User: How can a binder suit a site where greasy aromatic and proline side chains lie among acidic and basic ones? My target is a DUF3024 domain-containing protein from Gammaproteobacteria.

Target: MSFEGFMAISEFEVFKVEKAAKQFCLNKNNPFPPEQLYIDYRMEDQTLYFLEVRPKWDDPTLKTEFPVAKFIYIKKDKVWKLYWPRQNSKWQQYAPDGINQHLEPLFKIVSEDLKGCFWG

Starting minibinder: QISIAEARSQFRRYKRYARDYYPYKYLRLLKKAKDVKEAFKAYIEVEKEFEKSMDEVLEKLYKLLQ

The two are predicted to dock like this:
Amino acid sequence: MSFEGFMAISEFEVFKVEKAAKQFCLNKNNPFPPEQLYIDYRMEDQTLYFLEVRPKWDDPTLKTEFPVAKFIYIKKDKVWKLYWPRQNSKWQQYAPDGINQHLEPLFKIVSEDLKGCFWG
Amino acid sequence: QISIAEARSQFRRYKRYARDYYPYKYLRLLKKAKDVKEAFKAYIEVEKEFEKSMDEVLEKLYKLLQ
Repeated sequence: MSFEGFMAISEFEVFKVEKAAKQFCLNKNNPFPPEQLYIDYRMEDQTLYFLEVRPKWDDPTLKTEFPVAKFIYIKKDKVWKLYWPRQNSKWQQYAPDGINQHLEPLFKIVSEDLKGCFWG
Repeated sequence: QISIAEARSQFRRYKRYARDYYPYKYLRLLKKAKDVKEAFKAYIEVEKEFEKSMDEVLEKLYKLLQ
């Protein structure tokens, strides 16, 4: 197993990603009652997820999570790739502008959702 | 401050969620209703809550457009 095969994005870069993701979630949660639905994030290795959390329909004391967006960092190319969830539980890469060195333009794509991929 | 595209997508998101949430809330209340008057009261309360919720989300999104 090569030394380069274990190299993920740095802890400092992860911290910056999580800070941006937290701010995105705060902005998206502002207009809605938080006890009804909210957006959260999860960072796993080189992948950032946004999810929507809602109460379960049959027991509102329990929560369920729905995928919203996925961003995969490609270290070789130093870019993020944006994915959206298809109905068949598959992630599809966003086109044509779903690749960027920076997350902020990709976050804007998700926020505006001009093709209806992320928010329906 | 958000764009109009962002406000429209966020309201669409809330409408989709509310379309499931409020009918299910009514069904839960209906299970507890002892007679037809309690069932109709539950319907009225859920409809009032739904309309109020939609108005509040629209108002918050409108304020963010600035």

Model: It has to cover nonpolar surface while leaving charged groups a partner or access to water. Every structure here is a model, and every outcome a prediction rather than a measurement.

User: What does p.Glu6Gln + p.Arg12Gln + p.Tyr14Val do in the binder's first helix?

Model: It is expected to hurt. In the starting design, our baseline, Glu6 and Arg12 form salt bridges with target Lys28 and Asp113, while Tyr14 rests against target Phe32 and Leu37. The variant has no reliable placement, so lost charges and lost bulk are only possible causes.

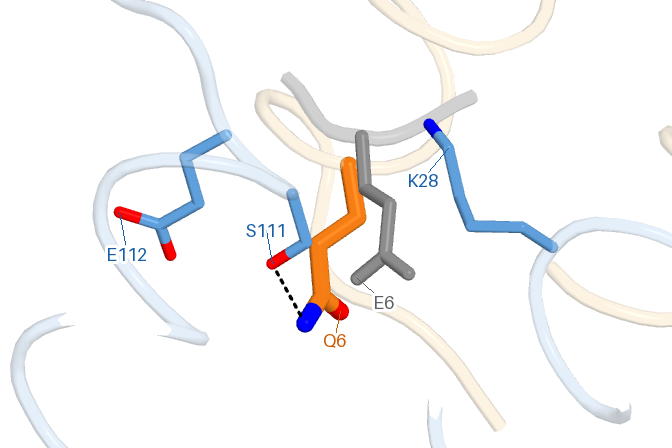
Mutation p.Glu6Gln, old side chain gray and new orange, with target Lys28, Ser111 and Glu112 in blue. These views use one predicted model apiece and draw its polar contacts as dashes; the discussion ignores those that don't recur across predictions.

User: And p.Ser3His, in the opening loop?

Model: Little change is expected, so the baseline stays. Serine hydrogen-bonds to target Glu112, which histidine only grazes. New hydrogen bonds elsewhere may compensate.

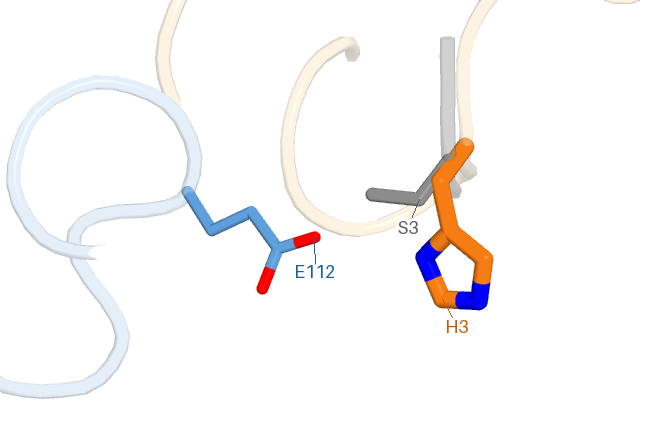
Mutation p.Ser3His beside target Glu112.

User: What about p.Ser9Gln + p.Arg13Met + p.Tyr21Glu?

Model: These are expected to hurt. Along the first helix, Ser9 hydrogen-bonds to the backbone of target Ser111, Arg13 pairs with target Glu52, and Tyr21 meets target Gln36 and Pro55. No dependable complex emerges, and no single mutation can be blamed.

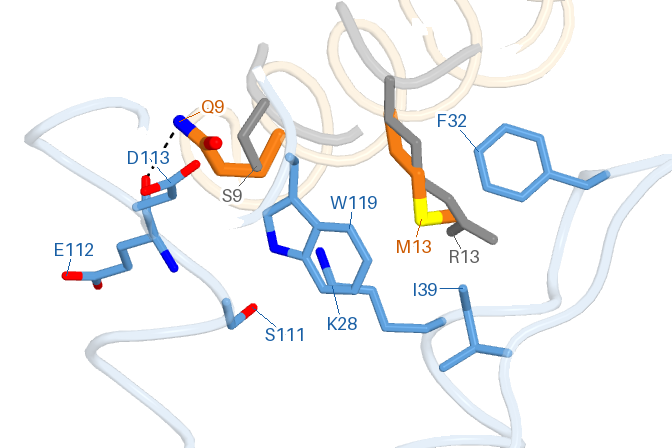
Mutations p.Arg13Met + p.Ser9Gln with target Lys28, Phe32, Ile39, Ser111, Glu112, Asp113 and Trp119.

User: How does p.Tyr17Glu fare?

Model: It is expected to hurt. The ring lies against target Gln36, Leu37 and Arg54. Glutamate's contacts are uncertain, but a charge beside nonpolar Leu37 may be costly.

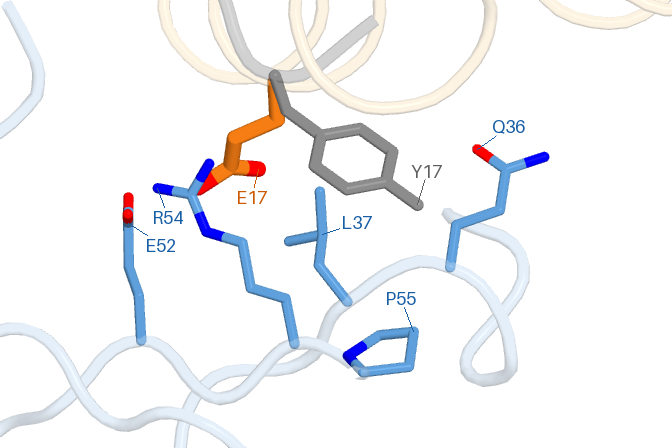
Mutation p.Tyr17Glu with target Gln36, Leu37, Glu52, Arg54 and Pro55.

User: And p.Ser9Asp?

Model: This too is expected to hurt. Serine's hydroxyl bonds to the target backbone. The variant cannot be placed reliably, but aspartate is plausibly repelled by target Glu112 and Asp113.

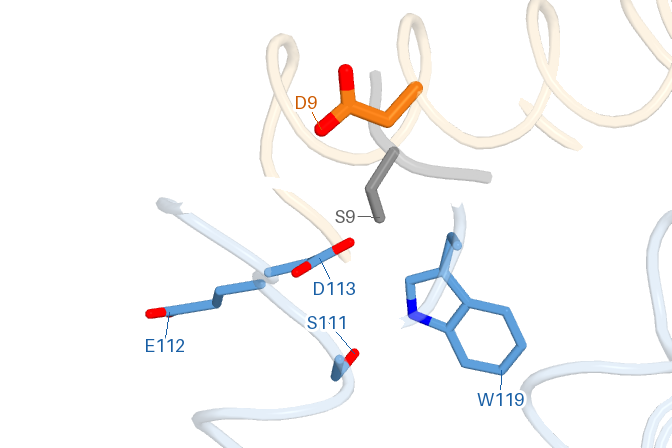
Mutation p.Ser9Asp with target Ser111, Glu112, Asp113 and Trp119.

User: What of p.Glu6Asn + p.Arg16Val + p.Lys60Val?

Model: They are expected to hurt badly. They remove Glu6's salt bridge, Arg16's hydrogen bond to the backbone of target Trp119, and the second-helix lysine touching target Pro31. Without a trustworthy complex, the costliest loss is unclear.

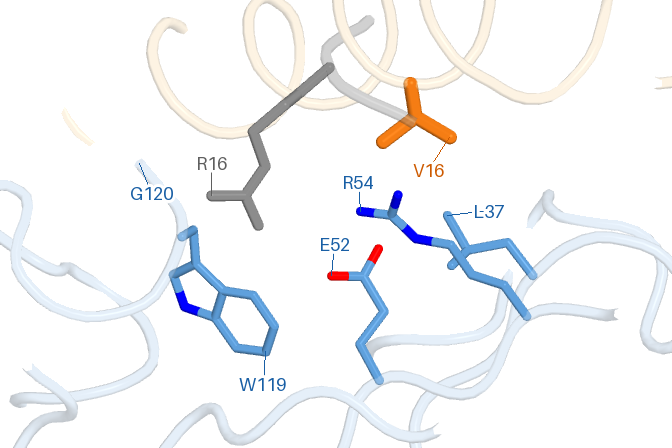
Mutation p.Arg16Val with target Leu37, Glu52, Arg54, Trp119 and Gly120.

User: And p.Arg12Lys + p.Val57Ala + p.Leu64Ile?

Model: Though conservative, the set is expected to hurt greatly. Arg12 reaches target Asp113 and Gly120, while Val57 and Leu64 cover target Phe32 and Pro31. The new arrangement is uncertain; lysine may miss arginine's branching hydrogen bonds, or alanine may leave a gap.

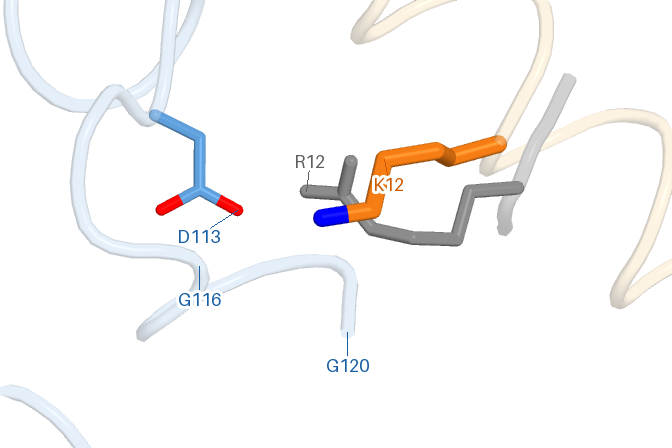
Mutation p.Arg12Lys with target Asp113, Gly116 and Gly120.

User: What does p.Tyr14Phe do?

Model: It is expected to help, and becomes the baseline. The ring stays on target Phe32 but gives up its hydrogen bond to target Gln36 and contact with target Leu37, which binder Arg13 now touches. Perhaps this greasy patch suits a ring with no hydroxyl to strip of water.

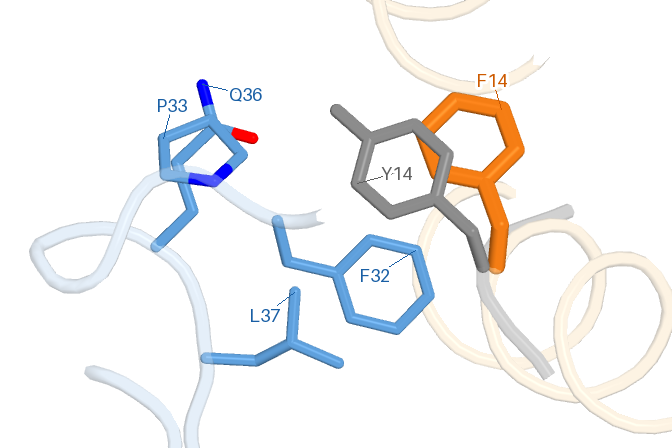
Mutation p.Tyr14Phe with target Phe32, Pro33, Gln36 and Leu37.

User: And p.Ala5Val?

Model: The prediction is neutral, so alanine stays. Either side chain sits against target Glu112, and the added bulk finds no new partner.

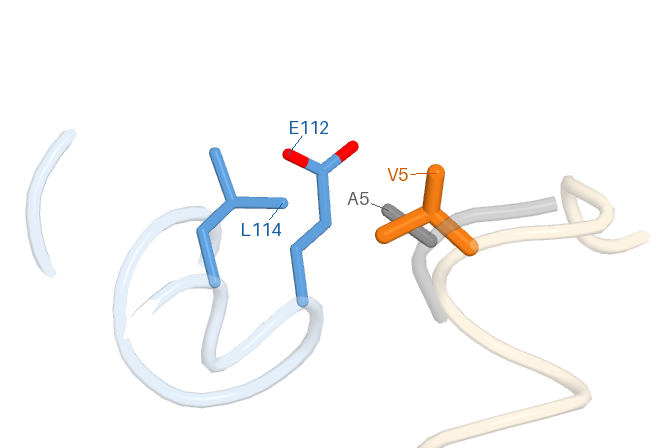
Mutation p.Ala5Val with target Glu112 and Leu114.

User: How about p.Gln10Ser + p.Arg13Leu + p.Arg28Asp?

Model: This is expected to help greatly, and all three join the baseline. Ser10 still hydrogen-bonds to target Lys28 and adds contact with target Phe32. Leu13 gives up arginine's salt bridge and hydrogen bonds but stays against target Phe32, Leu37 and Trp119, a cluster that may prefer an uncharged partner. Asp28 bonds to and rests on target Trp57, whose backbone arginine had bonded. The credit cannot be divided.

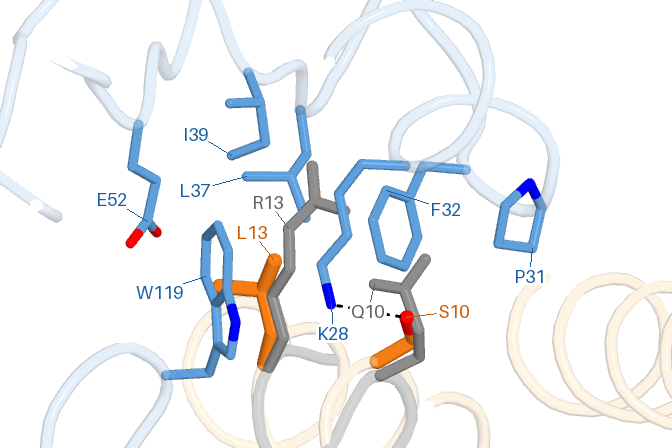
Mutations p.Arg13Leu + p.Gln10Ser with target Lys28, Pro31, Phe32, Leu37, Ile39, Glu52 and Trp119.

User: And p.Ile4Leu + p.Tyr17Val + p.Tyr24Arg?

Model: Together they are expected to help, and are carried forward. Position 4 has no lasting target contact either way. Val17 loses the hydrogen bonds to target Gln36 but still meets target Leu37 and Arg54. Arg24 merely brushes target Trp57, where tyrosine lay against it. Given the glutamate result, position 17 may need nonpolar character more than a ring, though valine's effect isn't isolated.

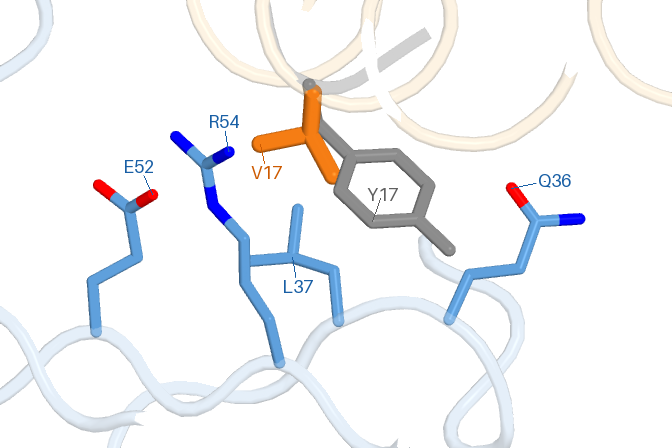
Mutation p.Tyr17Val with target Gln36, Leu37, Glu52 and Arg54.

User: What about p.Tyr26Ala + p.Leu30Val + p.Glu51Arg?

Model: They are expected to hurt severely. None of the original residues steadily touches the target, so contacts don't explain why the complex becomes uncertain. The binder's own fold might suffer.

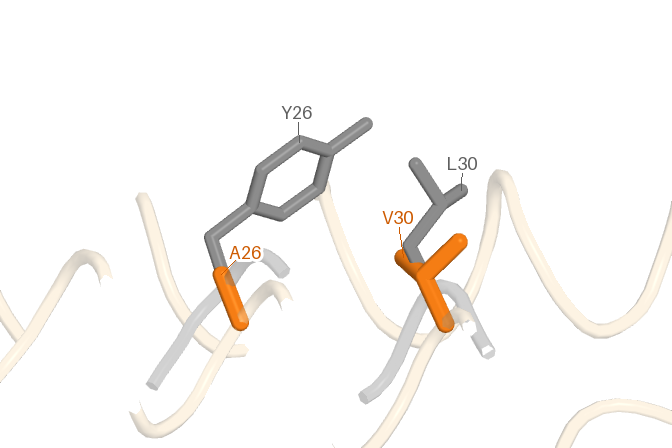
Mutations p.Tyr26Ala + p.Leu30Val, with no target residue near enough to draw.

User: And p.Arg19Ala + p.Asp20Glu + p.Tyr43Arg?

Model: No real difference is expected, and the baseline holds. Positions 19 and 43 remain without steady target partners, while either acid at 20 pairs with target Arg54.

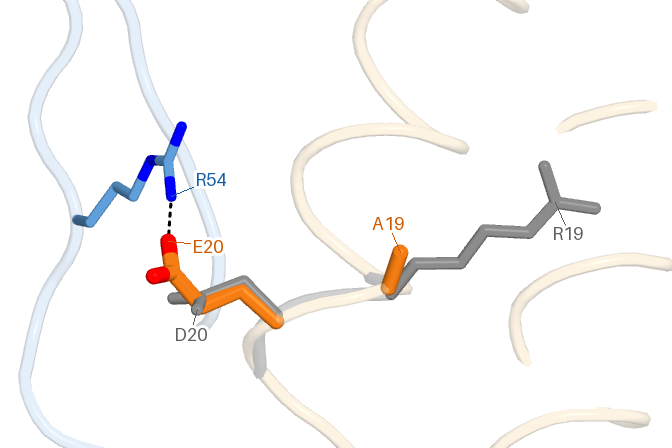
Mutations p.Asp20Glu + p.Arg19Ala with target Arg54.

User: What does p.Val57Ile do in the second helix?

Model: It is expected neither to help nor to hurt, so valine remains. Isoleucine keeps target Pro31 and also reaches target Phe32, without evident benefit.

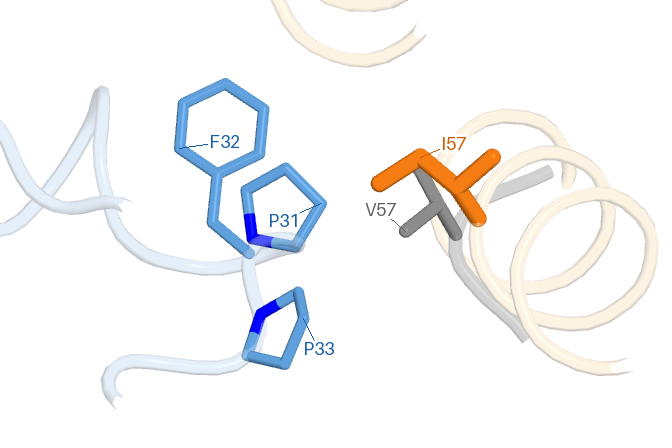
Mutation p.Val57Ile with target Pro31, Phe32 and Pro33.

User: And p.Arg24Tyr + p.Asp28Asn + p.Leu61Phe?

Model: This variant is expected to hurt a great deal. Tyr24 settles against target Trp57 again, but Asn28 lacks aspartate's hydrogen bond to it, and Phe61 loses leucine's contact with target Pro31. Other contacts shift too, suggesting the binder sits differently, though the responsible mutation is unknown.

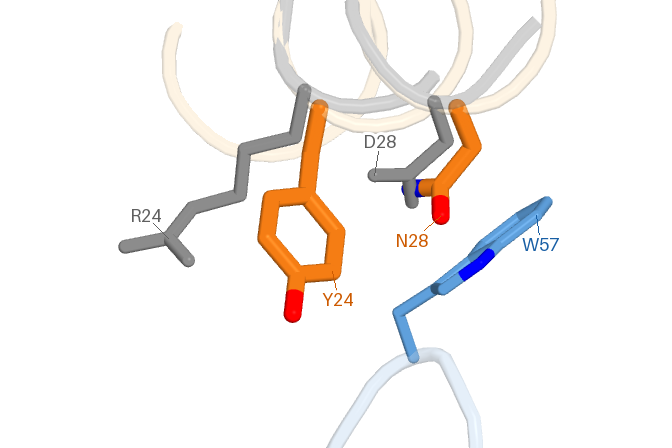
Mutations p.Asp28Asn + p.Arg24Tyr with target Trp57, the old binder overlaid on the new pose.

User: How does p.Leu64Gln fare?

Model: Predicted binding is about level, so it isn't kept. Both residues touch target Asn30. Glutamine adds a hydrogen bond, which may merely replace one to water.

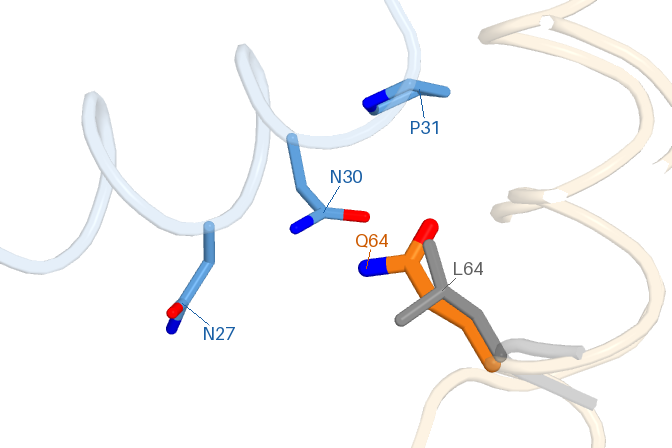
Mutation p.Leu64Gln with target Asn27, Asn30 and Pro31.

User: And p.Ser3Thr + p.Asp20Glu + p.Leu64Gln?

Model: Again, little effect is expected, and the baseline stands. Thr3 preserves the hydrogen bond to target Glu112, Glu20 the salt bridge to target Arg54, and Gln64 the contact with target Asn30.

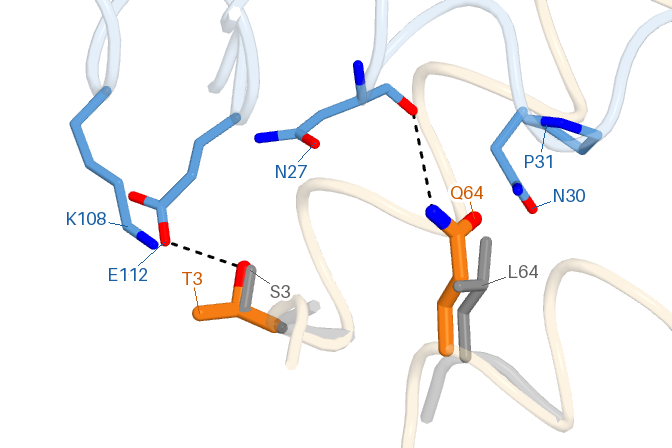
Mutations p.Leu64Gln + p.Ser3Thr with target Asn27, Asn30, Pro31, Lys108 and Glu112.

User: What about p.Asp20Glu alone?

Model: It is expected to be neutral, leaving aspartate in place. Both acids reach target Arg54, so the extra length seems unimportant.

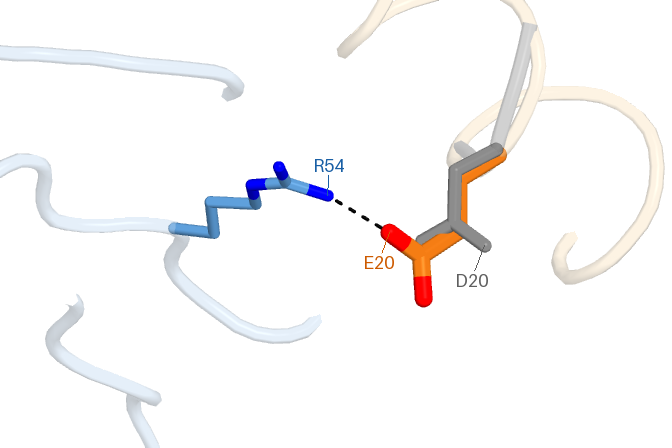
Mutation p.Asp20Glu beside target Arg54.

User: Which design comes out best?

Model: The one carrying p.Ile4Leu + p.Gln10Ser + p.Arg13Leu + p.Tyr14Phe + p.Tyr17Val + p.Tyr24Arg + p.Arg28Asp. It is predicted to bind far better than the start, and its interface is modeled with confidence.

Final design: QISLAEARSSFRLFKRVARDYYPRKYLDLLKKAKDVKEAFKAYIEVEKEFEKSMDEVLEKLYKLLQ

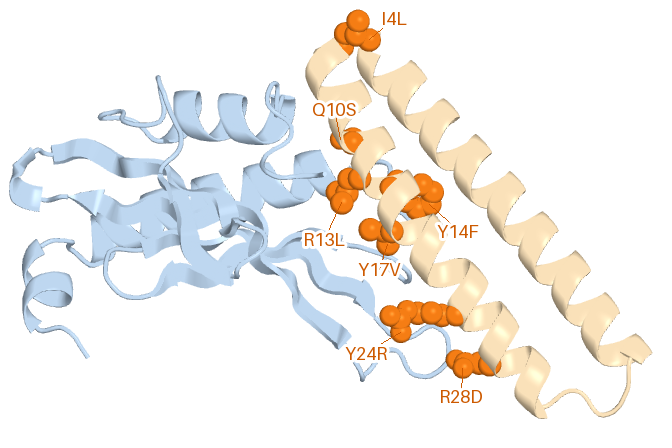
The final complex, target pale blue and binder pale orange, with side chains that differ from the start as orange spheres.

User: So what does this target want from a binder?

Model: The predictions favor a nonpolar center, with binder Leu13, Phe14 and Val17 covering target Phe32, Leu37 and Trp119. Only Phe14's benefit is isolated. Alongside, aliphatic Val57 and Leu61 on the second helix cover target Pro31.

Around that center, the favored design is polar. Its small Ser9 and Ser10 hydrogen-bond to target Ser111 and Lys28. Its Glu6, Arg12, Arg16 and Asp20 pair with target Lys108, Asp113, Glu52 and Arg54, respectively, and its Asp28 bonds to target Trp57. Binder positions 3, 5, 20 and 64 tolerate some variation.

The predictions argue against acids at binder positions 9 and 17. Less certainly, because the mutations come in groups, they discourage replacing Glu6, Arg12 or Arg16, shrinking positions 14 or 57, enlarging Leu61, neutralizing Asp28, and trimming residues such as Tyr26 and Leu30 that may support the fold.